The starting design was a small, three-helix binder set against the [ribosomal protein bS18]-alanine N-acetyltransferase of Gallaecimonas, with its second helix lying across several of the enzyme's strands. All structures and all effects on binding described here came from computational prediction, and none was measured at the bench.

The target sequence was: MTFSTASPADLPALQFIESHQDYPWSETQLASCFGEGYRVRLLWQDNLTVGFSICQRVLDESTLFNICVLPACRGLGFGKLLMDDLIVEARAAGDSAIFLEVRASNSEAIGLYRRMGFEEVGRRKGYYPTVSTREDALVMRFSLDKV

The starting binder sequence was: SNASDYADFQDYMDFLDHKYGLNPMQFRLLLRLKESIEAGDKADFEAVKAYIKKFLSDEDFSVVEQFTDLV

Predicted starting complex, target first:
Amino acid sequence: MTFSTASPADLPALQFIESHQDYPWSETQLASCFGEGYRVRLLWQDNLTVGFSICQRVLDESTLFNICVLPACRGLGFGKLLMDDLIVEARAAGDSAIFLEVRASNSEAIGLYRRMGFEEVGRRKGYYPTVSTREDALVMRFSLDKV
Amino acid sequence: SNASDYADFQDYMDFLDHKYGLNPMQFRLLLRLKESIEAGDKADFEAVKAYIKKFLSDEDFSVVEQFTDLV
Repeated sequence: MTFSTASPADLPALQFIESHQDYPWSETQLASCFGEGYRVRLLWQDNLTVGFSICQRVLDESTLFNICVLPACRGLGFGKLLMDDLIVEARAAGDSAIFLEVRASNSEAIGLYRRMGFEEVGRRKGYYPTVSTREDALVMRFSLDKV
Repeated sequence: SNASDYADFQDYMDFLDHKYGLNPMQFRLLLRLKESIEAGDKADFEAVKAYIKKFLSDEDFSVVEQFTDLV
């Protein structure tokens, strides 16, 4: 398992992995994540890209915008590897915290994030669409100030 | 369009979130602004406010500045 930092040339790989999500980002949304403060990381198994993360640093905080693993590769700990990569970089850069947003109904992801040390610090009402309406996003925080 | 139209900054923050469809970083900046108001941390408030100005209209940003008297 290895990591690399993506460039715009990797957009087709990002689009391919993202297309398997229930609520995929558009090509335009993915393409917008190569500006200042962004970090796009690819996770490789041999010569295959199996997942990615997208985050942005502003001031002394990083925000995880998207994390994705190919369906066939889920349940193998690759999501945790992507999260660990983010945490290691954020700590090395001197960030005070990492933030993420997650659908309120996504109990499995919320459980994972809590086990990793994230805690809920906010809520966005109706941020995520559903079939018939919208659902809340939980805002979660991982503290780095206790190193 | 002034701060007295809202019960507190949380109420205004919810308005902005719905109006702009903020991305996760933009929403986090608003939440951080609320935290700096509650803590009385003027330096953090000013730093965060400078980033918020970049994605709000002049009118909406002027309401943010009216909450400055609470820090």

In the binder's first helix, D17 formed a salt bridge with target R124, and H18 hydrogen bonded to the backbone of target K125. Binder L22, in the following loop, made a backbone hydrogen bond to R124. Along the second helix, P24 rested on the target's F65 and E101, M25 on its V58 and F65, and F27 on its R124 and V139. Binder R28 paired with target E61 and lay against target F99, while binder R32 lay over the target's L59 and formed salt bridges with its D60 and E61. From the third helix, Y51 covered target V58 and L59. Substitutions, always in the binder, were chosen by a script, and each variant was built on the running best and compared with it.

The first variant changed F to W at position 27, and the predicted effect was positive. The phenylalanine had packed against target R124 and V139, whereas the tryptophan packed against R124 alone. A broad, electron-rich indole is a good partner for the flat, positively charged end of an arginine, so a better fit to R124 may have outweighed the loss of V139. W27 was carried forward into the running best.

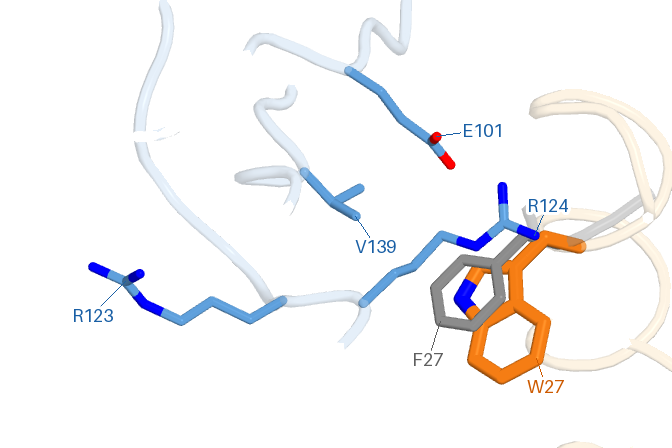
The F to W substitution at position 27 near target E101, R123, R124 and V139, with the old side chain in gray, the new one in orange and target residues in blue. Each close-up shows one of several predicted models, with close polar atoms joined by dashes; the text goes by what most predictions agree on, which may be fewer bonds.

A variant combining M to F at position 25 with Y to F at position 51 was predicted to bind much more weakly. In the running best, M25 lay among target V58, T63 and F65; the phenylalanine kept V58 and F65 but met Q56 in place of T63. F51 covered target V58 and L59 just as the tyrosine had. A rigid ring may fit this strand surface less well than a flexible methionine, although the loss of the tyrosine hydroxyl could also have contributed. Neither substitution was kept.

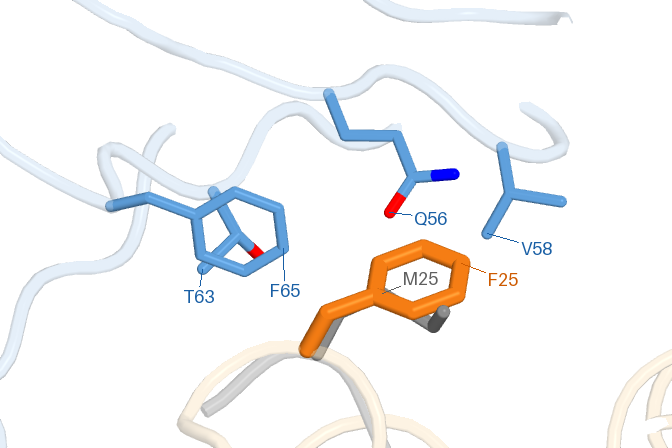
The M to F substitution at position 25, with target Q56, V58, T63 and F65.

Changing A to G at position 47 left predicted binding essentially unchanged. The alanine, in the third helix, had packed its methyl group against target L59, which the glycine only grazed. That small hydrophobic contact therefore seemed to contribute little. With nothing gained, the running best retained A47.

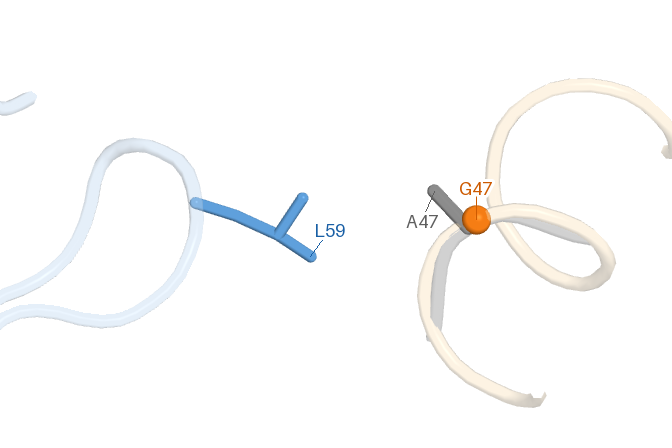
The A to G substitution at position 47, beside target L59.

With P to R at position 24, the design was less likely to bind, by the model. The arginine preserved the proline's packing on target F65 and E101 and extended it to T63. It also added a salt bridge with E101 and hydrogen bonds to target Y128 and to the backbone of L64, F65 and E101. Meanwhile, binder L22 lost a backbone hydrogen bond that it made to target Y127 in the running best. A longer list of contacts thus did not mean a better design. Proline suits the start of a helix, and a long, charged replacement may have unsettled the preceding loop or been costly to bury. P24 stayed.

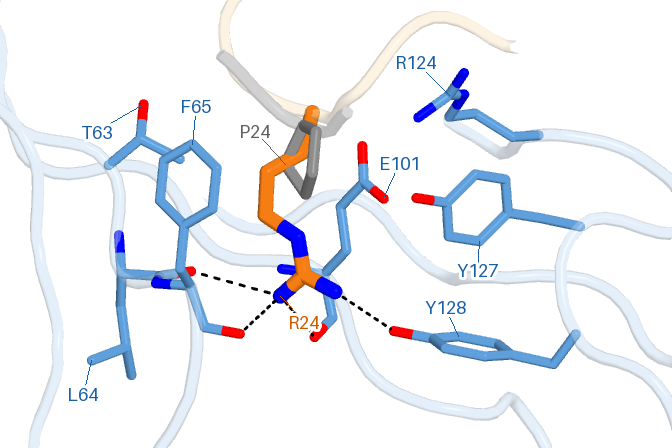
The P to R substitution at position 24, with target residues including T63, L64, F65, E101, Y127 and Y128.

Next came L to Q at position 22 together with R to H at position 32, for which the predicted effect was strongly negative. The model could not place this variant on the target with confidence, so its contacts could not be read. L22 had bonded to target R124 and Y127 through its backbone, which glutamine could in principle also do. Histidine, however, is shorter than arginine and mostly neutral, and would be expected to struggle to replace the salt bridges to target D60 and E61. This made position 32 a plausible cause, though not an isolated one, and the pair was discarded.

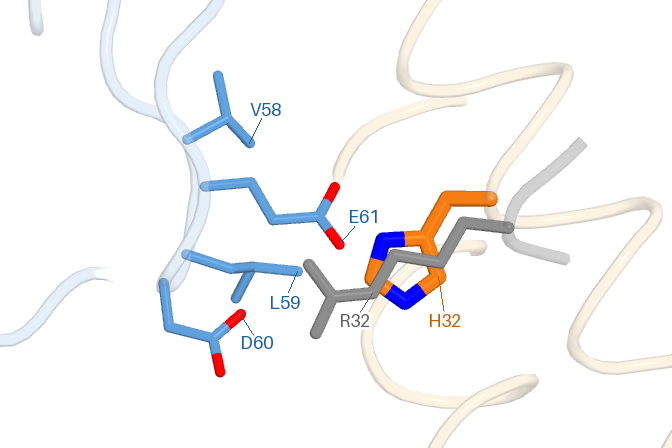
The R to H substitution at position 32, laid onto the earlier design's pose, with target V58, L59, D60 and E61.

The substitution of R to H at position 32 recurred alongside L to M at position 29, and this variant was far less likely to bind, by the model. Again no reliable placement emerged. Binder L29 had only brushed target V58, and methionine is a conservative replacement for it. Since both variants containing H32 had fared similarly with different partners, suspicion of the lost arginine grew, although H32 was never examined alone. The running best stood.

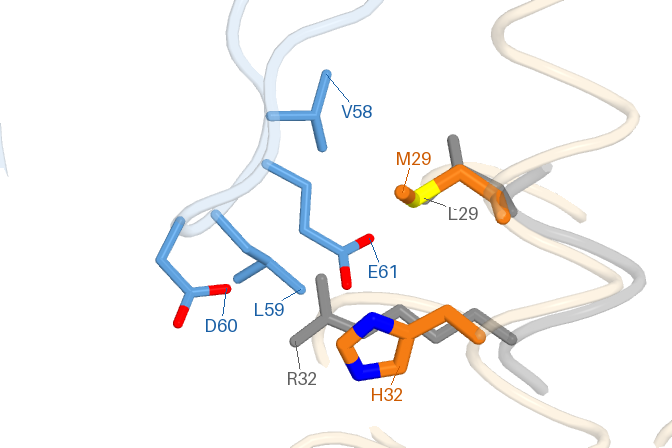
The substitutions R to H at position 32 and L to M at position 29, with target V58, L59, D60 and E61.

Pairing L to F at position 29 with R to K at position 32 also gave much weaker predicted binding, and the arrangement of the complex was uncertain. Lysine retains the positive charge but lacks the forked guanidinium group with which arginine can engage neighbouring carboxylates such as target D60 and E61. Charge alone may therefore have been insufficient. Alternatively, the larger ring at position 29 may have crowded target V58. Both substitutions were dropped.

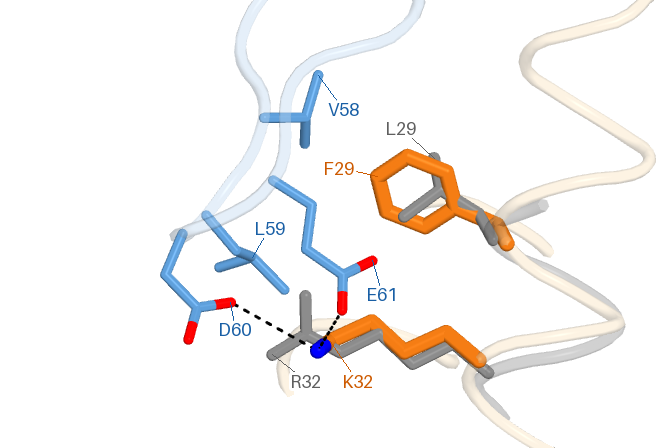
The substitutions R to K at position 32 and L to F at position 29, with target V58, L59, D60 and E61.

For L to R at position 22 with A to N at position 47, the predicted effect was large and negative. No dependable model of the complex was obtained, leaving only chemical inference. An arginine at position 22 would bring positive charge close to target R124, and an asparagine at position 47 would put a larger, polar group where a methyl had met target L59. Either could have been unfavorable, and neither was adopted.

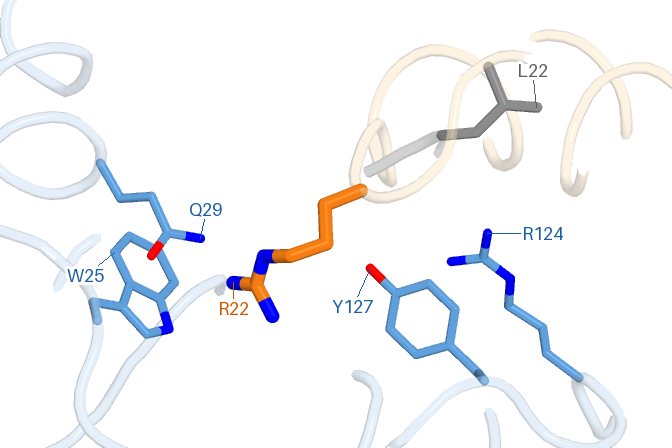
The L to R substitution at position 22, laid onto the earlier design's pose, with target W25, Q29, R124 and Y127.

A variant carrying D to N at position 17 and R to K at position 28 was predicted to bind more weakly. N17 still reached target R124, but through a hydrogen bond in place of the salt bridge. K28 kept both the salt bridge with target E61 and the packing on target F99, while binder A47 lost its contact with target L59. The weakened charge pairing at R124 offered a ready explanation, but the lysine's share could not be separated from it. The running best was unchanged.

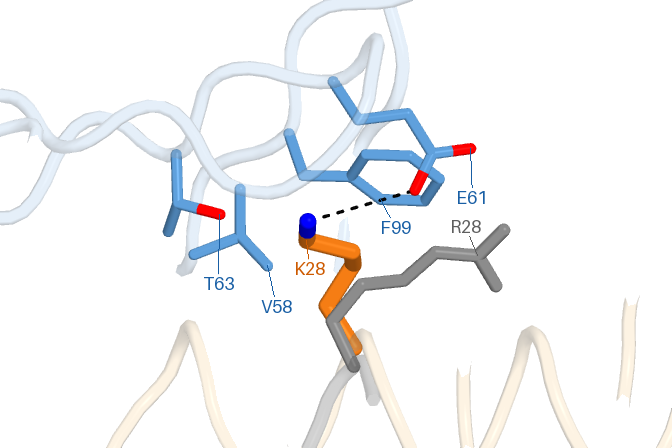
The R to K substitution at position 28, with target V58, E61, T63 and F99.

When R to W at position 28 was combined with A to V at position 47, binding became much less likely, by the model, and the binder had no well-defined position on the target. Tryptophan might in principle pack against target F99, but it could not reproduce the arginine's salt bridge with target E61. Valine, which is branched and less suited to a helix than alanine, also added bulk next to target L59. The loss could have come from either site, and the variant was set aside.

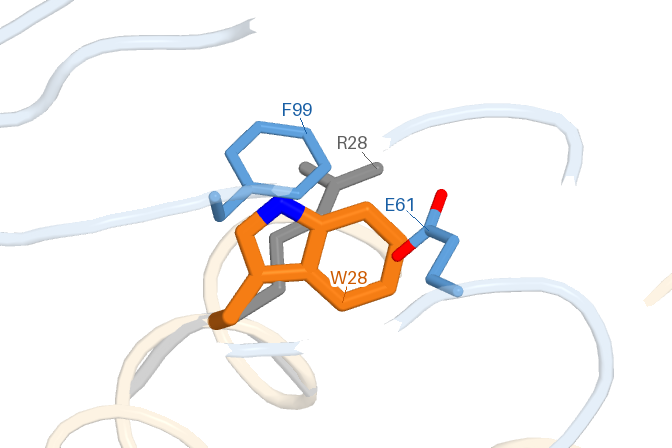
The R to W substitution at position 28, laid onto the earlier design's pose, with target E61 and F99.

The combination of I to M at position 37 and Y to E at position 51 was predicted to bind more tightly. Position 37, in the second helix, had no persistent contact with the target before or after. E51 packed on target V58 and L59 as the tyrosine had, presumably through the nonpolar part of its side chain, so an aromatic ring was evidently not required there. The contacts did not explain the gain, and neither substitution could be credited alone. Both entered the running best.

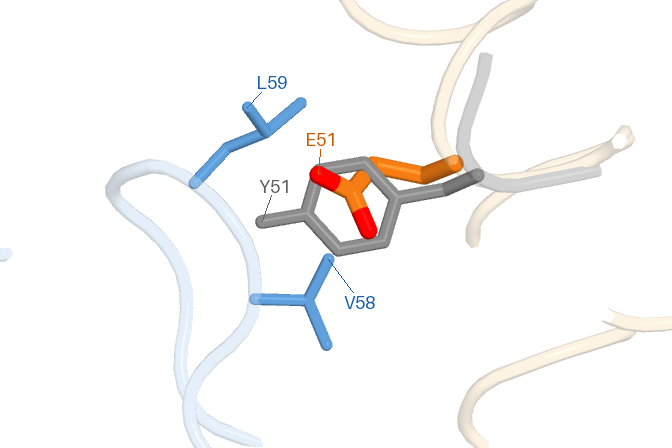
The Y to E substitution at position 51, with target V58 and L59.

On this background, D to K at position 17 had a negative predicted effect. The aspartate's salt bridge with target R124 disappeared, and the lysine made only glancing contact with that residue. Reversing the charge had replaced an attractive pair with like charges. As a lone substitution, it gave direct support to the inference that this site favored an acidic side chain, and D17 was retained.

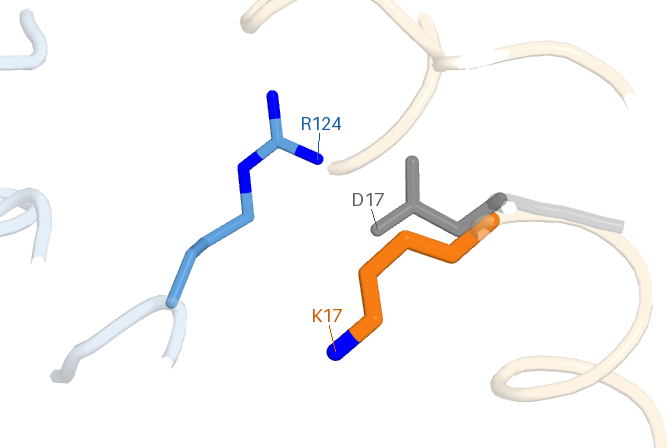
The D to K substitution at position 17, beside target R124.

Much weaker binding was predicted for R to M at position 28 with E to R at position 51. M28 packed on target F99 and V139 but had no salt bridge with target E61, while R51 still lay on target V58 and L59. The wider interface shifted as well. Binder W27 gained contact with target V139, and binder E35 formed a salt bridge with target R141. At the same time, the binder's L22, N23 and A47 lost their contacts with the target's Y127, F65 and L59, respectively. This pattern suggested that the binder had slipped once released from E61, although the charge reversal at position 51 may have played a part. The variant was not kept.

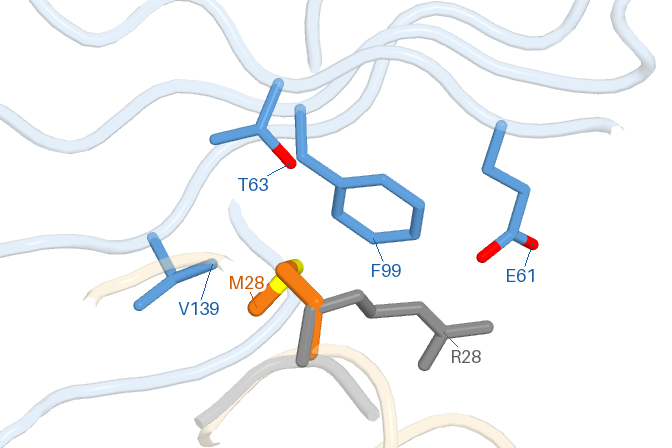
The R to M substitution at position 28, with target E61, T63, F99 and V139.

Substituting L to Q at position 31 and F to I at position 45 made the design more likely to bind, by the model. Neither position, in the second and third helices respectively, touched the target consistently in either form, so the contacts offered no explanation. The pair may have acted indirectly, through the binder's own packing or surface polarity. Q31 and I45 were carried forward together.

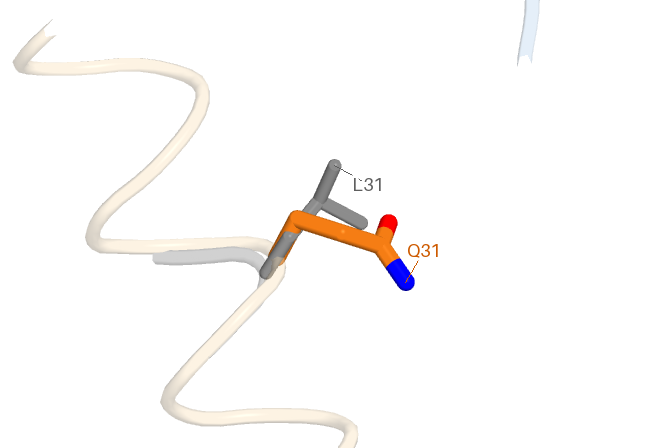
The L to Q substitution at position 31, with no target residue close enough to be drawn.

For D to T at position 17 together with L to Y at position 22, the model predicted weaker binding. The short, neutral threonine scarcely reached target R124, and the salt bridge was lost. Y22 kept the backbone hydrogen bond to R124 but not that to target Y127. Binder W27 gained target V139, while binder N23 lost target F65. The result agreed with the other replacements of D17, though the altered loop could also have been responsible, and the running best stood.

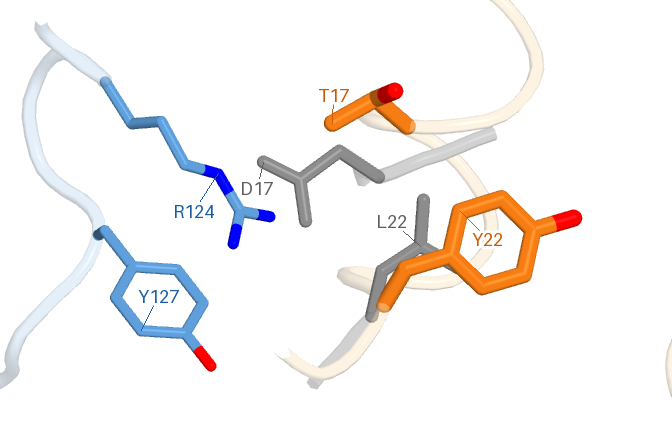
The substitutions L to Y at position 22 and D to T at position 17, with target R124 and Y127.

A variant with P to N at position 24 and R to A at position 28 had a strongly negative predicted effect. It could not be confidently positioned on the target. Alanine is too short and lacks the charge to replace the arginine's contacts with target E61 and F99, and asparagine removed the ring that had rested on target F65 and E101. Both changes plausibly contributed, and neither was retained.

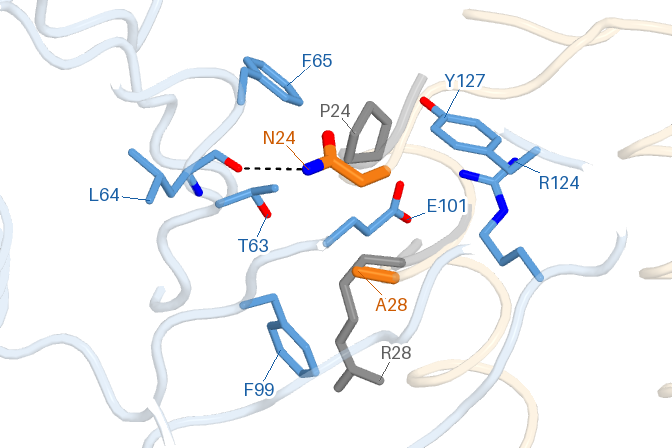
The substitutions P to N at position 24 and R to A at position 28, with target residues including F65, F99 and E101.

The best design overall carried F to W at position 27, L to Q at position 31, I to M at position 37, F to I at position 45 and Y to E at position 51. It was predicted to bind much more tightly than the starting design, and its interface was modelled with confidence.

Its sequence was: SNASDYADFQDYMDFLDHKYGLNPMQWRLLQRLKESMEAGDKADIEAVKAEIKKFLSDEDFSVVEQFTDLV

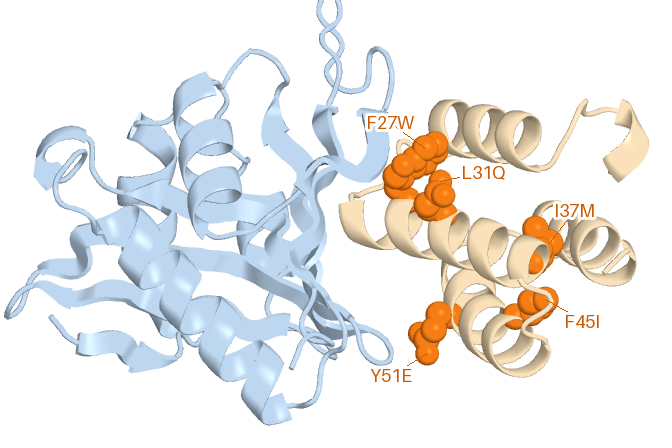
The whole final complex, with the target in pale blue, the binder in pale orange and the side chains that differ from the start as orange spheres.

Taken together, the predictions favored a binder with complementary charges on either side of a compact hydrophobic contact. The target's acidic D60 and E61 were best met by arginines at binder positions 28 and 32, which also packed on target F99 and L59, respectively. Every variant replacing either arginine fared worse, although each also carried another substitution. Target R124 was best served by aspartate at position 17, tryptophan at position 27 and a backbone hydrogen bond from L22, which also reached target Y127. Between these regions, the model favored a compact proline at position 24 and a flexible methionine at position 25 over the target's V58, T63 and F65. Around target V58 and L59, position 47 accepted alanine or glycine, and position 51 needed no aromatic ring.

The predictions argued against a positive charge at position 17 and an arginine at position 24. Less certainly, because the substitutions came in pairs, they argued against neutralizing positions 17, 28 or 32, shortening the arginines, replacing L22, or adding bulk at positions 25, 29 and 47. Changes away from the interface could accompany predicted gains, whereas additional contacts were no guarantee of one.